# Nanobody mutations at the surface of an AtuA-like ferredoxin-fold domain

The nanobody covered a group of strands and adjoining loops on its target, an AtuA-like ferredoxin-fold domain-containing protein. All structures, and every gain, loss or absence of change in binding, were computed rather than measured.

Target: MKTIRLHEVAHARAGDKGEDTTISVFLYDDTYYDQIVEQIGAEQVRAHFTGIASGVVECFLLPQLAAVHYVIRGTRKGGVAAALELDAHGKSLGWHLLQMHVKL

Starting nanobody: QVQLQESGGGLVQPGGSLRLSCAASGLTYPIYIDSWYRQAPGKERELVATTINTDGSTQYADSVKGRFTISRDNAKNTVSLQMNSLKPEDTAVYYCNLEVFDRRDIDDYWGQGTQVTVSS

Here is the predicted structure of the unmutated complex.
């Protein structure tokens, strides 16, 4: 079982929704879809956004596209300074999510 | 090109009901997520309700659970928000949002907004 970064098997698109941010994660293929998505559920993503987002994370599975869609609440209020710091280091919230580790 | 048109906003007393509708034209994508957002004066826009067309699953903000119901009429390409037991804190401009998925990408579309005012 190898530990990899999510960006090795997926890309992401982020959307600014005011108070909240949406992030869609698209796996390059569906071979490990079930195994990967169980490791990047709402609670794991919420923990990964500690200090960046102040609210809950909601998760929608899109297995037809080998994808997962997240609503991450409170990214503007709870993480303005953290979000600016990530941008200063050349990273976005989508890229931040893709830094999560998964075991295959 | 997808275009969205909201309707159904207005002035209502506390405890009343309204039904918002959002009609989509030009929707040709097989997988999409309909959402309602709202923005009160001086506040950031917040998610109210979401539904996905693949299985009809829904999510609601805690502040509206049990009072609001999102639904979709696929024949008319229209998503609706039934708002019951309205409170003054529900006063906002309500926006429909449609996120459409294409294999490895996502696009989103917004309506122009409809005002809901809950006041005695």
């Amino acid at each position: 079982m190898k530990t990899i970064r999510l960006h090795e098997v997926a890309h992401a698109r982020a959307g600014d929704k005011g108070e909240d941010t949406t992030i869609s994660v698209f796996l390059y293929d569906d071979t490990y879809y079930d195994q990967i998505v169980e490791q990047i559920g709402a609670e794991q993503v919420r923990a990964h956004f500690t200090g960046i987002a102040s609210g809950v994370v909601e998760c929608f599975l899109l297995p037809q596209l080998a994808a997962v869609h997240y609503v991450i609440r409170g990214t503007r209020k709870g993480g303005v300074a953290a979000a600016l710091e990530l941008d200063a280091h050349g990273k976005s919230l989508g890229w931040h999510l893709l830094q999560m580790h998964v075991k295959l | 090109q997808v275009q969205l048109q909201e309707s159904g906003g207005g002035l209502v007393q506390p405890g009343g009901s309204l039904r918002l509708s959002c009609a989509a034209s030009g929707l040709t994508y097989p997988i999409y997520i309909d959402s309602w957002y709202r923005q009160a004066p001086g506040k950031e826009r917040e998610l109210v309700a979401t539904t996905i067309n693949t299985d009809g699953s829904t999510q609601y903000a805690d502040s509206v659970k049990g009072r609001f119901t999102i639904s979709r009429d696929n024949a008319k390409n229209t998503v609706s928000l039934q708002m019951n037991s309205l409170k003054p804190e529900d006063t906002a401009v309500y926006y429909c949002n449609l996120e459409v998925f294409d294999r490895r990408d996502i696009d989103d579309y917004w309506g122009q907004g409809t005002q809901v005012t809950v006041s005695s």

The covered surface included a largely hydrophobic patch (Phe26, Phe60, Leu62, Leu65), polar strand residues (His11, Arg13, Thr22, His69) and a charged loop (Lys17, Glu19). Numbering is sequential along each chain and follows no antibody scheme. Each design added binder mutations to the running best.

## Arginine 104 to methionine, isoleucine 106 to valine

In CDR3, Arg104 lay against target His11 and Tyr28, hydrogen-bonding to the latter's backbone, and Ile106 contacted target Arg13. The mutations were expected to raise affinity, and this design became the running best. Met104 gave up the Tyr28 bond but kept a backbone bond to His11, and both new side chains reached target Phe26. Added nonpolar contact with that ring may have helped, though neither mutation was isolated.

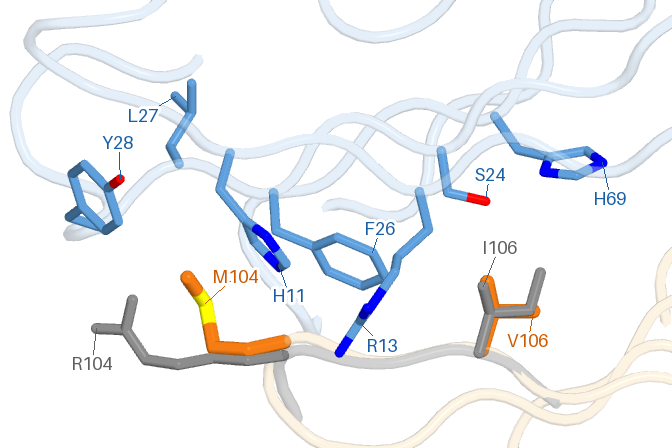
Arginine 104 to methionine and isoleucine 106 to valine near target His11, Arg13 and Phe26, with old side chains gray, new ones orange and target residues blue. These views use one predicted model apiece and draw its polar contacts as dashes; the text follows the consensus of the predictions, so the two can differ.

## Isoleucine 31 to valine, methionine 104 to glycine

Ile31 in CDR1 touched target Gln64 and Leu65, while Met104 rested on target His11, Phe26 and Tyr28. The variant was predicted to bind about as well as the running best, which stayed in place. Val31 kept both contacts, Gly104 retained only the backbone bond to His11, and binder Ile33 gained target Phe60. The methionine side chain thus appeared dispensable.

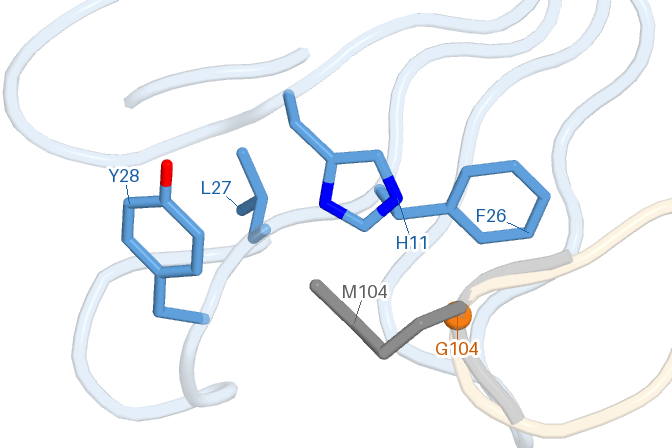
Methionine 104 to glycine near target His11, Phe26 and Tyr28.

## Isoleucine 33 to glutamine, glutamine 59 to lysine

Ile33 contacted target His69, and Gln59 in CDR2 lay across target Glu58 and Phe60. Carrying these mutations, the binder was predicted to bind far worse. It could not be placed reliably on the target. A polar amide at 33 may have been costly to bury, and any attraction between Lys59 and Glu58 did not rescue the pair.

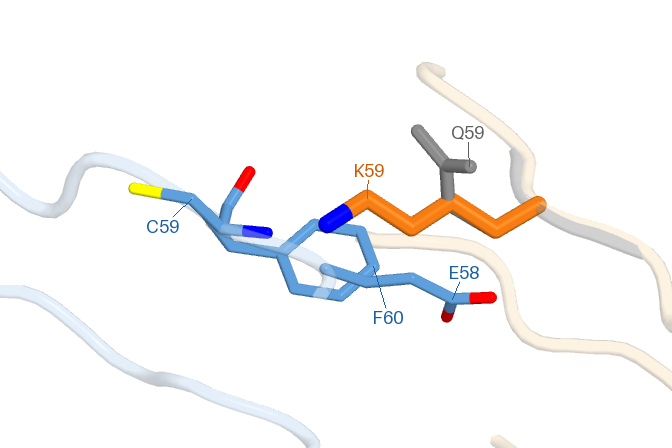
Glutamine 59 to lysine, overlaid on the earlier pose, near target Glu58 and Phe60.

## Threonine 54 to isoleucine, aspartate 108 to alanine

Thr54 touched target Gln64, and Asp108 formed a salt bridge with target Lys17. The substitutions were expected to lower affinity sharply. No dependable binding geometry emerged. Alanine could not pair with the lysine, a plausible cause, although the more hydrophobic residue at 54 may also have contributed.

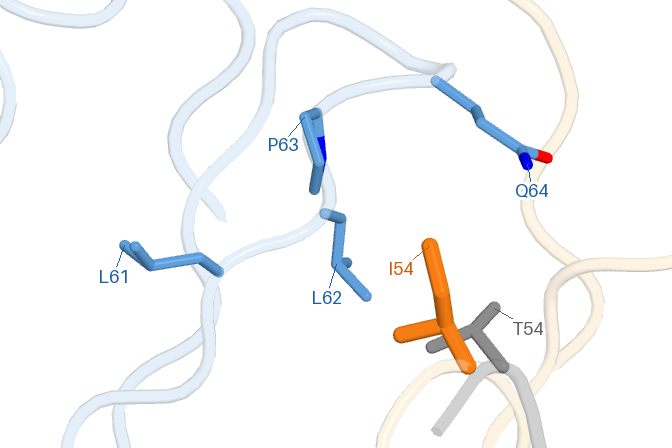
Threonine 54 to isoleucine near target Leu62, Pro63 and Gln64.

## Glutamate 99 to isoleucine, methionine 104 to arginine

Glu99 made a salt bridge with target Lys17 and hydrogen bonds with target Thr22 and His69; Met104 contacted target His11, Phe26 and Tyr28. This variant was predicted to bind much less tightly than the running best. Ile99 only grazed Lys17 and His69, while Arg104 left Phe26 and bonded to the backbone of target Leu27 and Tyr28. Since the starting binder also had Arg104, the missing carboxylate was the likelier main cause.

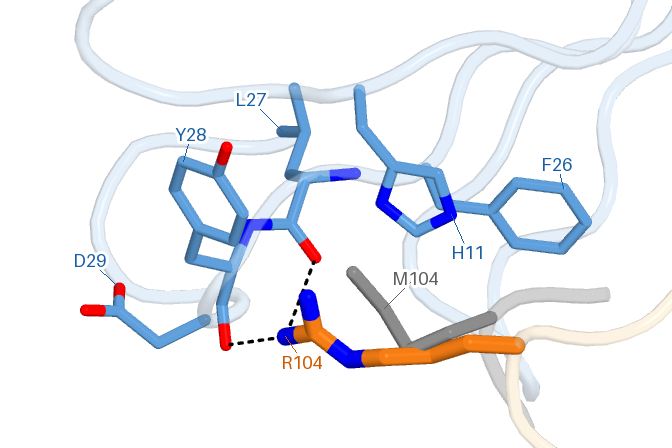
Methionine 104 to arginine near target His11, Leu27 and Tyr28.

## Glutamate 99 to histidine, methionine 104 to alanine

Glu99 linked target Lys17, Thr22 and His69, and Met104 lay beside target His11, Phe26 and Tyr28. With these mutations, modelled binding was far worse, and the complex was too uncertain to assign contacts. Histidine can hydrogen-bond but offers lysine no negative charge. Because glycine had been tolerated at 104, position 99 was again the more probable source.

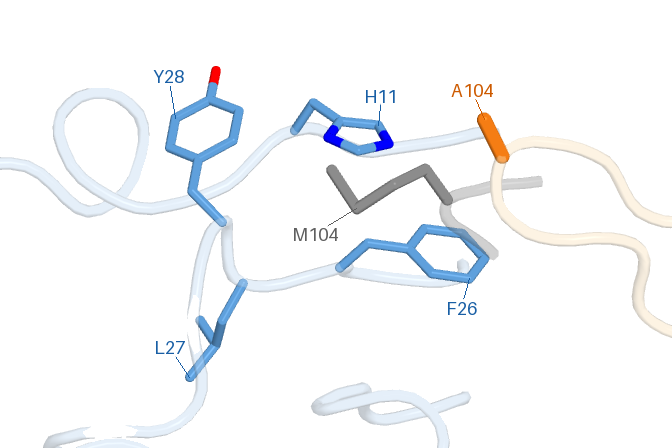
Methionine 104 to alanine near target His11, Phe26 and Tyr28.

## Asparagine 97 to tryptophan, valine 106 to phenylalanine

Asn97 had marginal contact with target Lys17, and Val106 sat against target Arg13 and Phe26. The mutations were expected to reduce affinity greatly. Trp97 reached target Lys17, Thr22 and Val71, while Phe106 kept Arg13 and exchanged Phe26 for target Thr22, Ser24 and His69. Binder Arg45 and Leu47 lost their backbone hydrogen bonds to target Glu19 and Asp20, suggesting that the added bulk displaced the framework.

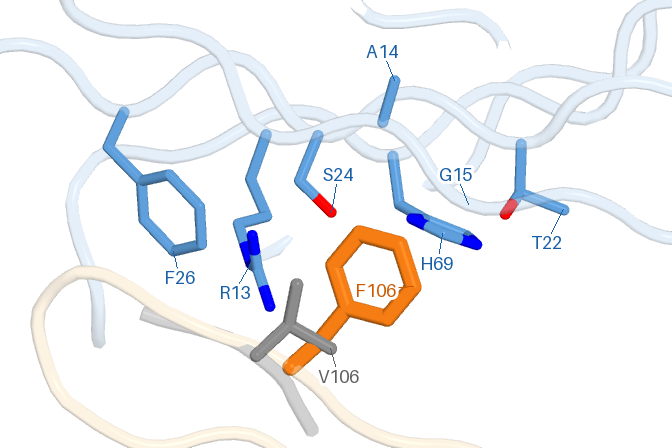
Valine 106 to phenylalanine near target Arg13, Thr22, Ser24, Phe26 and His69.

## Phenylalanine 101 to glycine, aspartate 108 to tyrosine

Phe101 nestled among target Phe26, Leu62, Leu65 and His69, and Asp108 paired with target Lys17. The variant was predicted to bind far less tightly, and its position on the target was unresolved. It had lost both an aromatic anchor and a salt bridge, either of which might have accounted for the decline.

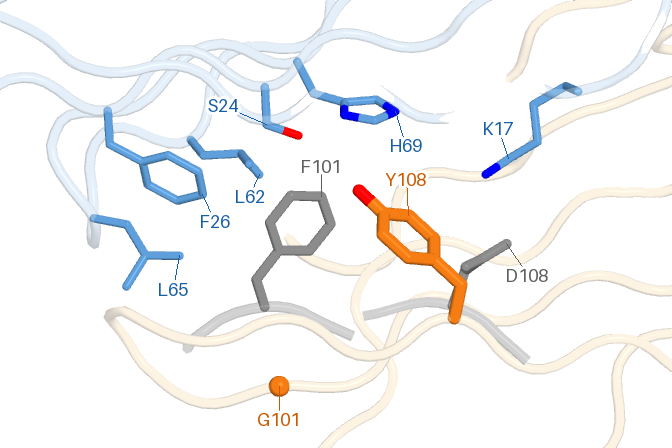
Phenylalanine 101 to glycine and aspartate 108 to tyrosine, overlaid on the earlier pose, near target Lys17, Phe26 and Leu62.

## Isoleucine 52 to leucine, methionine 104 to glycine

In the running best, Ile52 in CDR2 contacted target Leu62, and Met104 touched target His11, Phe26 and Tyr28. Carrying both mutations, the binder was predicted to bind better and became the running best. Leu52 spanned target Phe60 and Leu62, Gly104 kept the backbone bond to His11, and binder Ile33 gained Phe60. Glycine had appeared earlier in a neutral pair, so leucine's different branching may have improved the hydrophobic fit, although it was not tested alone.

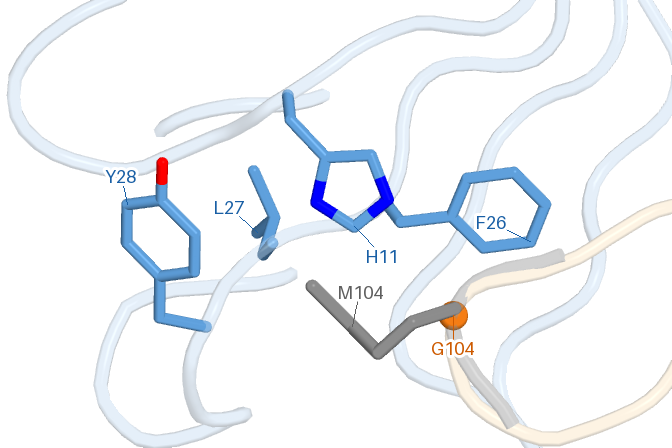
Methionine 104 to glycine beside target His11, Phe26 and Tyr28.

## Serine 57 to threonine, phenylalanine 101 to lysine

Ser57 brushed target Phe60, whereas Phe101 occupied the site lined by target Phe26, Leu62, Leu65 and His69. The mutations were expected to weaken affinity severely. No credible complex was obtained. A flexible, charged lysine probably suited this largely nonpolar site poorly, though threonine's share was unknown.

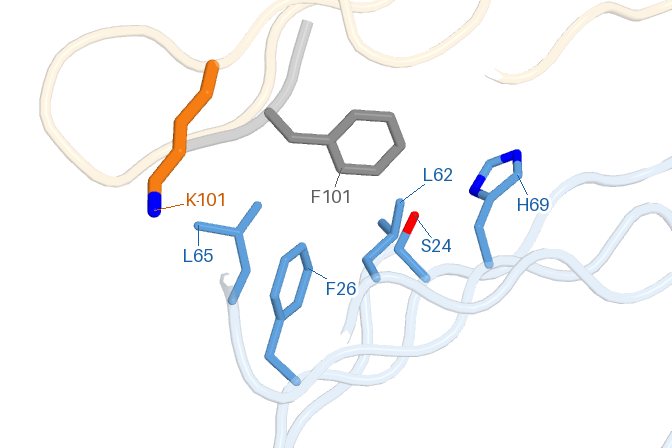
Phenylalanine 101 to lysine, overlaid on the earlier pose, near target Phe26, Leu62 and Leu65.

## Phenylalanine 101 to tryptophan, arginine 103 to lysine

Phe101 contacted target Phe26, Leu62, Leu65 and His69, while Arg103 only skimmed target Gln64 and Leu65. This variant was predicted to bind much less tightly. Trp101 kept all four neighbors and added a hydrogen bond to target Ser24; Lys103 made no consistent contact. The contacts did not explain the drop, although the larger ring may have strained the fit.

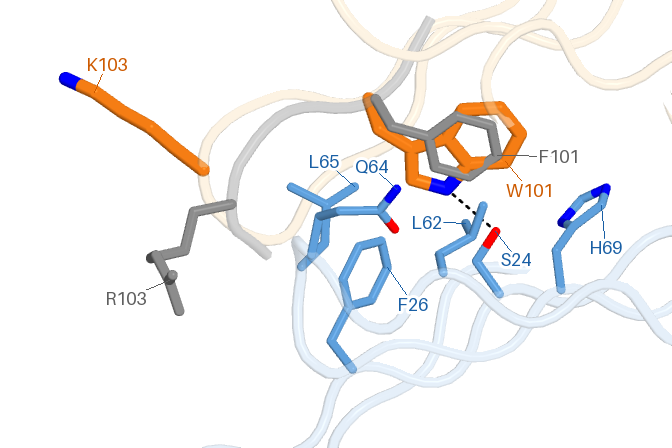
Phenylalanine 101 to tryptophan and arginine 103 to lysine near target Ser24, Phe26, Leu62 and Leu65.

## Valine 100 to alanine, aspartate 102 to serine

Val100 had no persistent target contact, and Asp102 grazed target Phe26 and Leu65. Carrying these mutations, the binder was predicted to bind far worse. Contacts at both positions were unchanged, but binder Glu99 lost its bond to target Thr22, and binder Tyr32 replaced Ile31 against target Gln64 and Leu65. The original residues may have supported the shape of the binding loops.

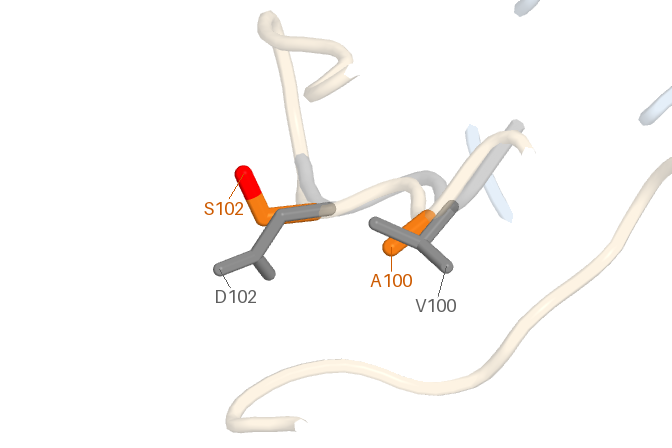
Valine 100 to alanine and aspartate 102 to serine, with no target residue close enough to be drawn.

## Leucine 52 to phenylalanine, glutamate 99 to leucine

Leu52 covered target Phe60 and Leu62, and Glu99 engaged target Lys17, Thr22 and His69. The mutations were expected to lower affinity markedly, and the binder's placement was uncertain. Leucine at 99 could make none of glutamate's polar interactions, consistent with the earlier replacements there. The effect of Phe52 could not be separated.

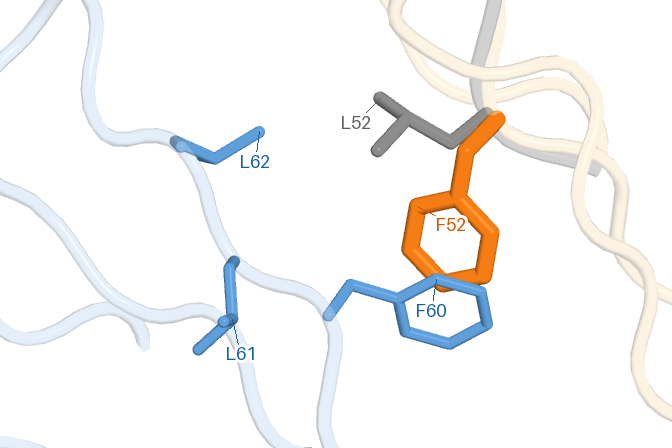
Leucine 52 to phenylalanine, overlaid on the earlier pose, near target Phe60 and Leu62.

## Isoleucine 33 to methionine, glycine 104 to serine

Ile33 lay against target Phe60 and His69, and the Gly104 backbone bonded to target His11. The variant was predicted to bind far less tightly, with no trustworthy model of the complex. Position 104 had accommodated very different residues, so loss of isoleucine's compact, branched shape at 33 seemed the likelier cause.

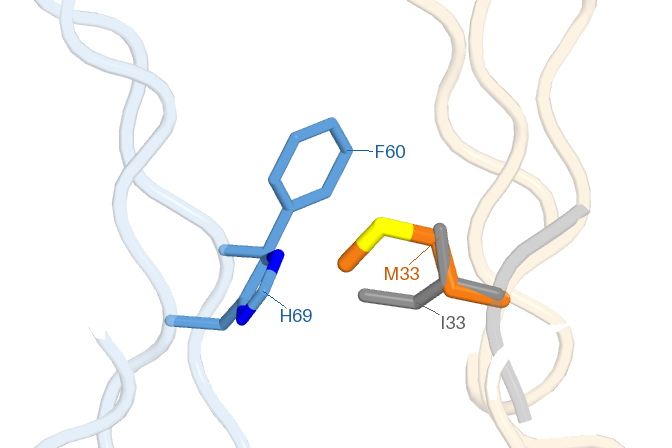
Isoleucine 33 to methionine, overlaid on the earlier pose, near target Phe60 and His69.

## Isoleucine 31 to valine, valine 106 to isoleucine

Ile31 contacted target Gln64 and Leu65, and Val106 contacted target Arg13 and Phe26. With these mutations, the binder was predicted to bind like the running best, which was retained. Both new residues kept the same partners, suggesting that either site tolerated a difference of one carbon.

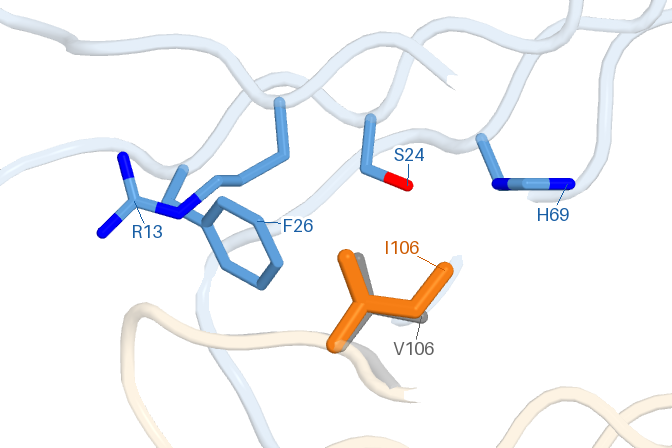
Valine 106 to isoleucine near target Arg13 and Phe26.

## Threonine 54 to valine, phenylalanine 101 to arginine

Thr54 by now only brushed target Gln64, while Phe101 remained among target Phe26, Leu62, Leu65 and His69. The mutations were expected to cause a large loss of affinity. No reliable bound arrangement was found. Arginine probably fitted the hydrophobic site poorly, as lysine may have, although Val54 could not be excluded as a cause.

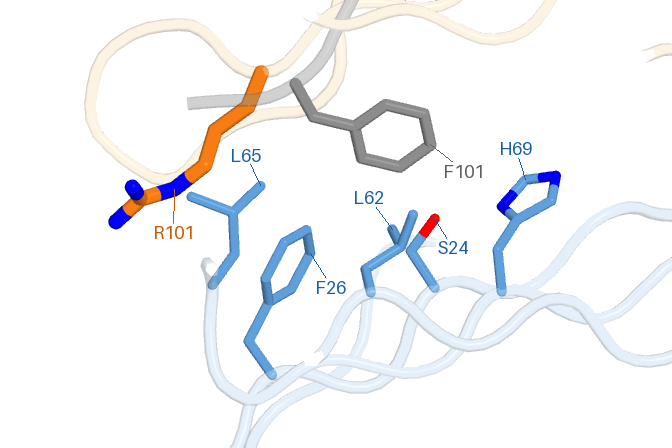
Phenylalanine 101 to arginine, overlaid on the earlier pose, near target Phe26, Leu62 and Leu65.

## What the predictions favored at this surface

The best design carried isoleucine 52 to leucine, arginine 104 to glycine (by way of methionine) and isoleucine 106 to valine. It had a confidently modelled interface and was predicted to bind far better than the starting nanobody.

Best design: QVQLQESGGGLVQPGGSLRLSCAASGLTYPIYIDSWYRQAPGKERELVATTLNTDGSTQYADSVKGRFTISRDNAKNTVSLQMNSLKPEDTAVYYCNLEVFDRGDVDDYWGQGTQVTVSS

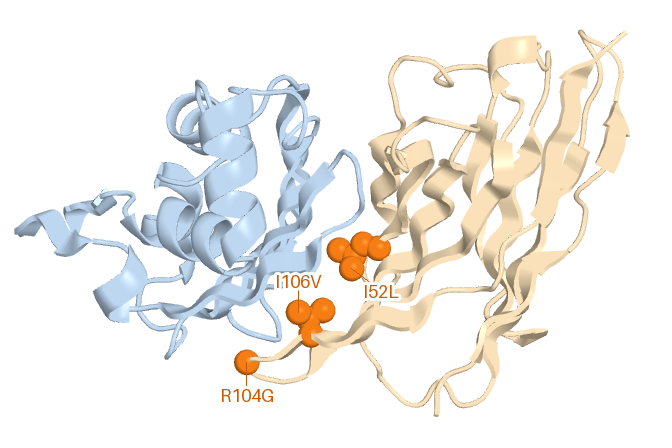
The final complex, with the target pale blue, the binder pale orange and side chains that differ from the start as orange spheres.

Because mutations came in pairs, preferences at single positions remained inferences. The predictions favored phenylalanine at binder position 101, among target Phe26, Leu62, Leu65 and His69, with branched aliphatic Ile33 and Leu52 against target Phe60. They also favored acidic partners for the target's basic residues: Glu99 and Asp108 for Lys17, with Glu99 also bonding to Thr22 and His69. In the final model, binder Asp105 and Glu44, which were never varied, paired with target Arg13 and Arg76.

Valine or isoleucine suited binder positions 31 and 106, and position 104 bonded to target His11 without needing a side chain. The predictions disfavored designs that removed the carboxylates at 99 or 108, replaced Phe101 or Ile33, or trimmed the possible loop supports at 100 and 102. They likewise disfavored bulky aromatics at 97 and 106 together, which added contacts but cost the framework its backbone bonds to target Glu19 and Asp20.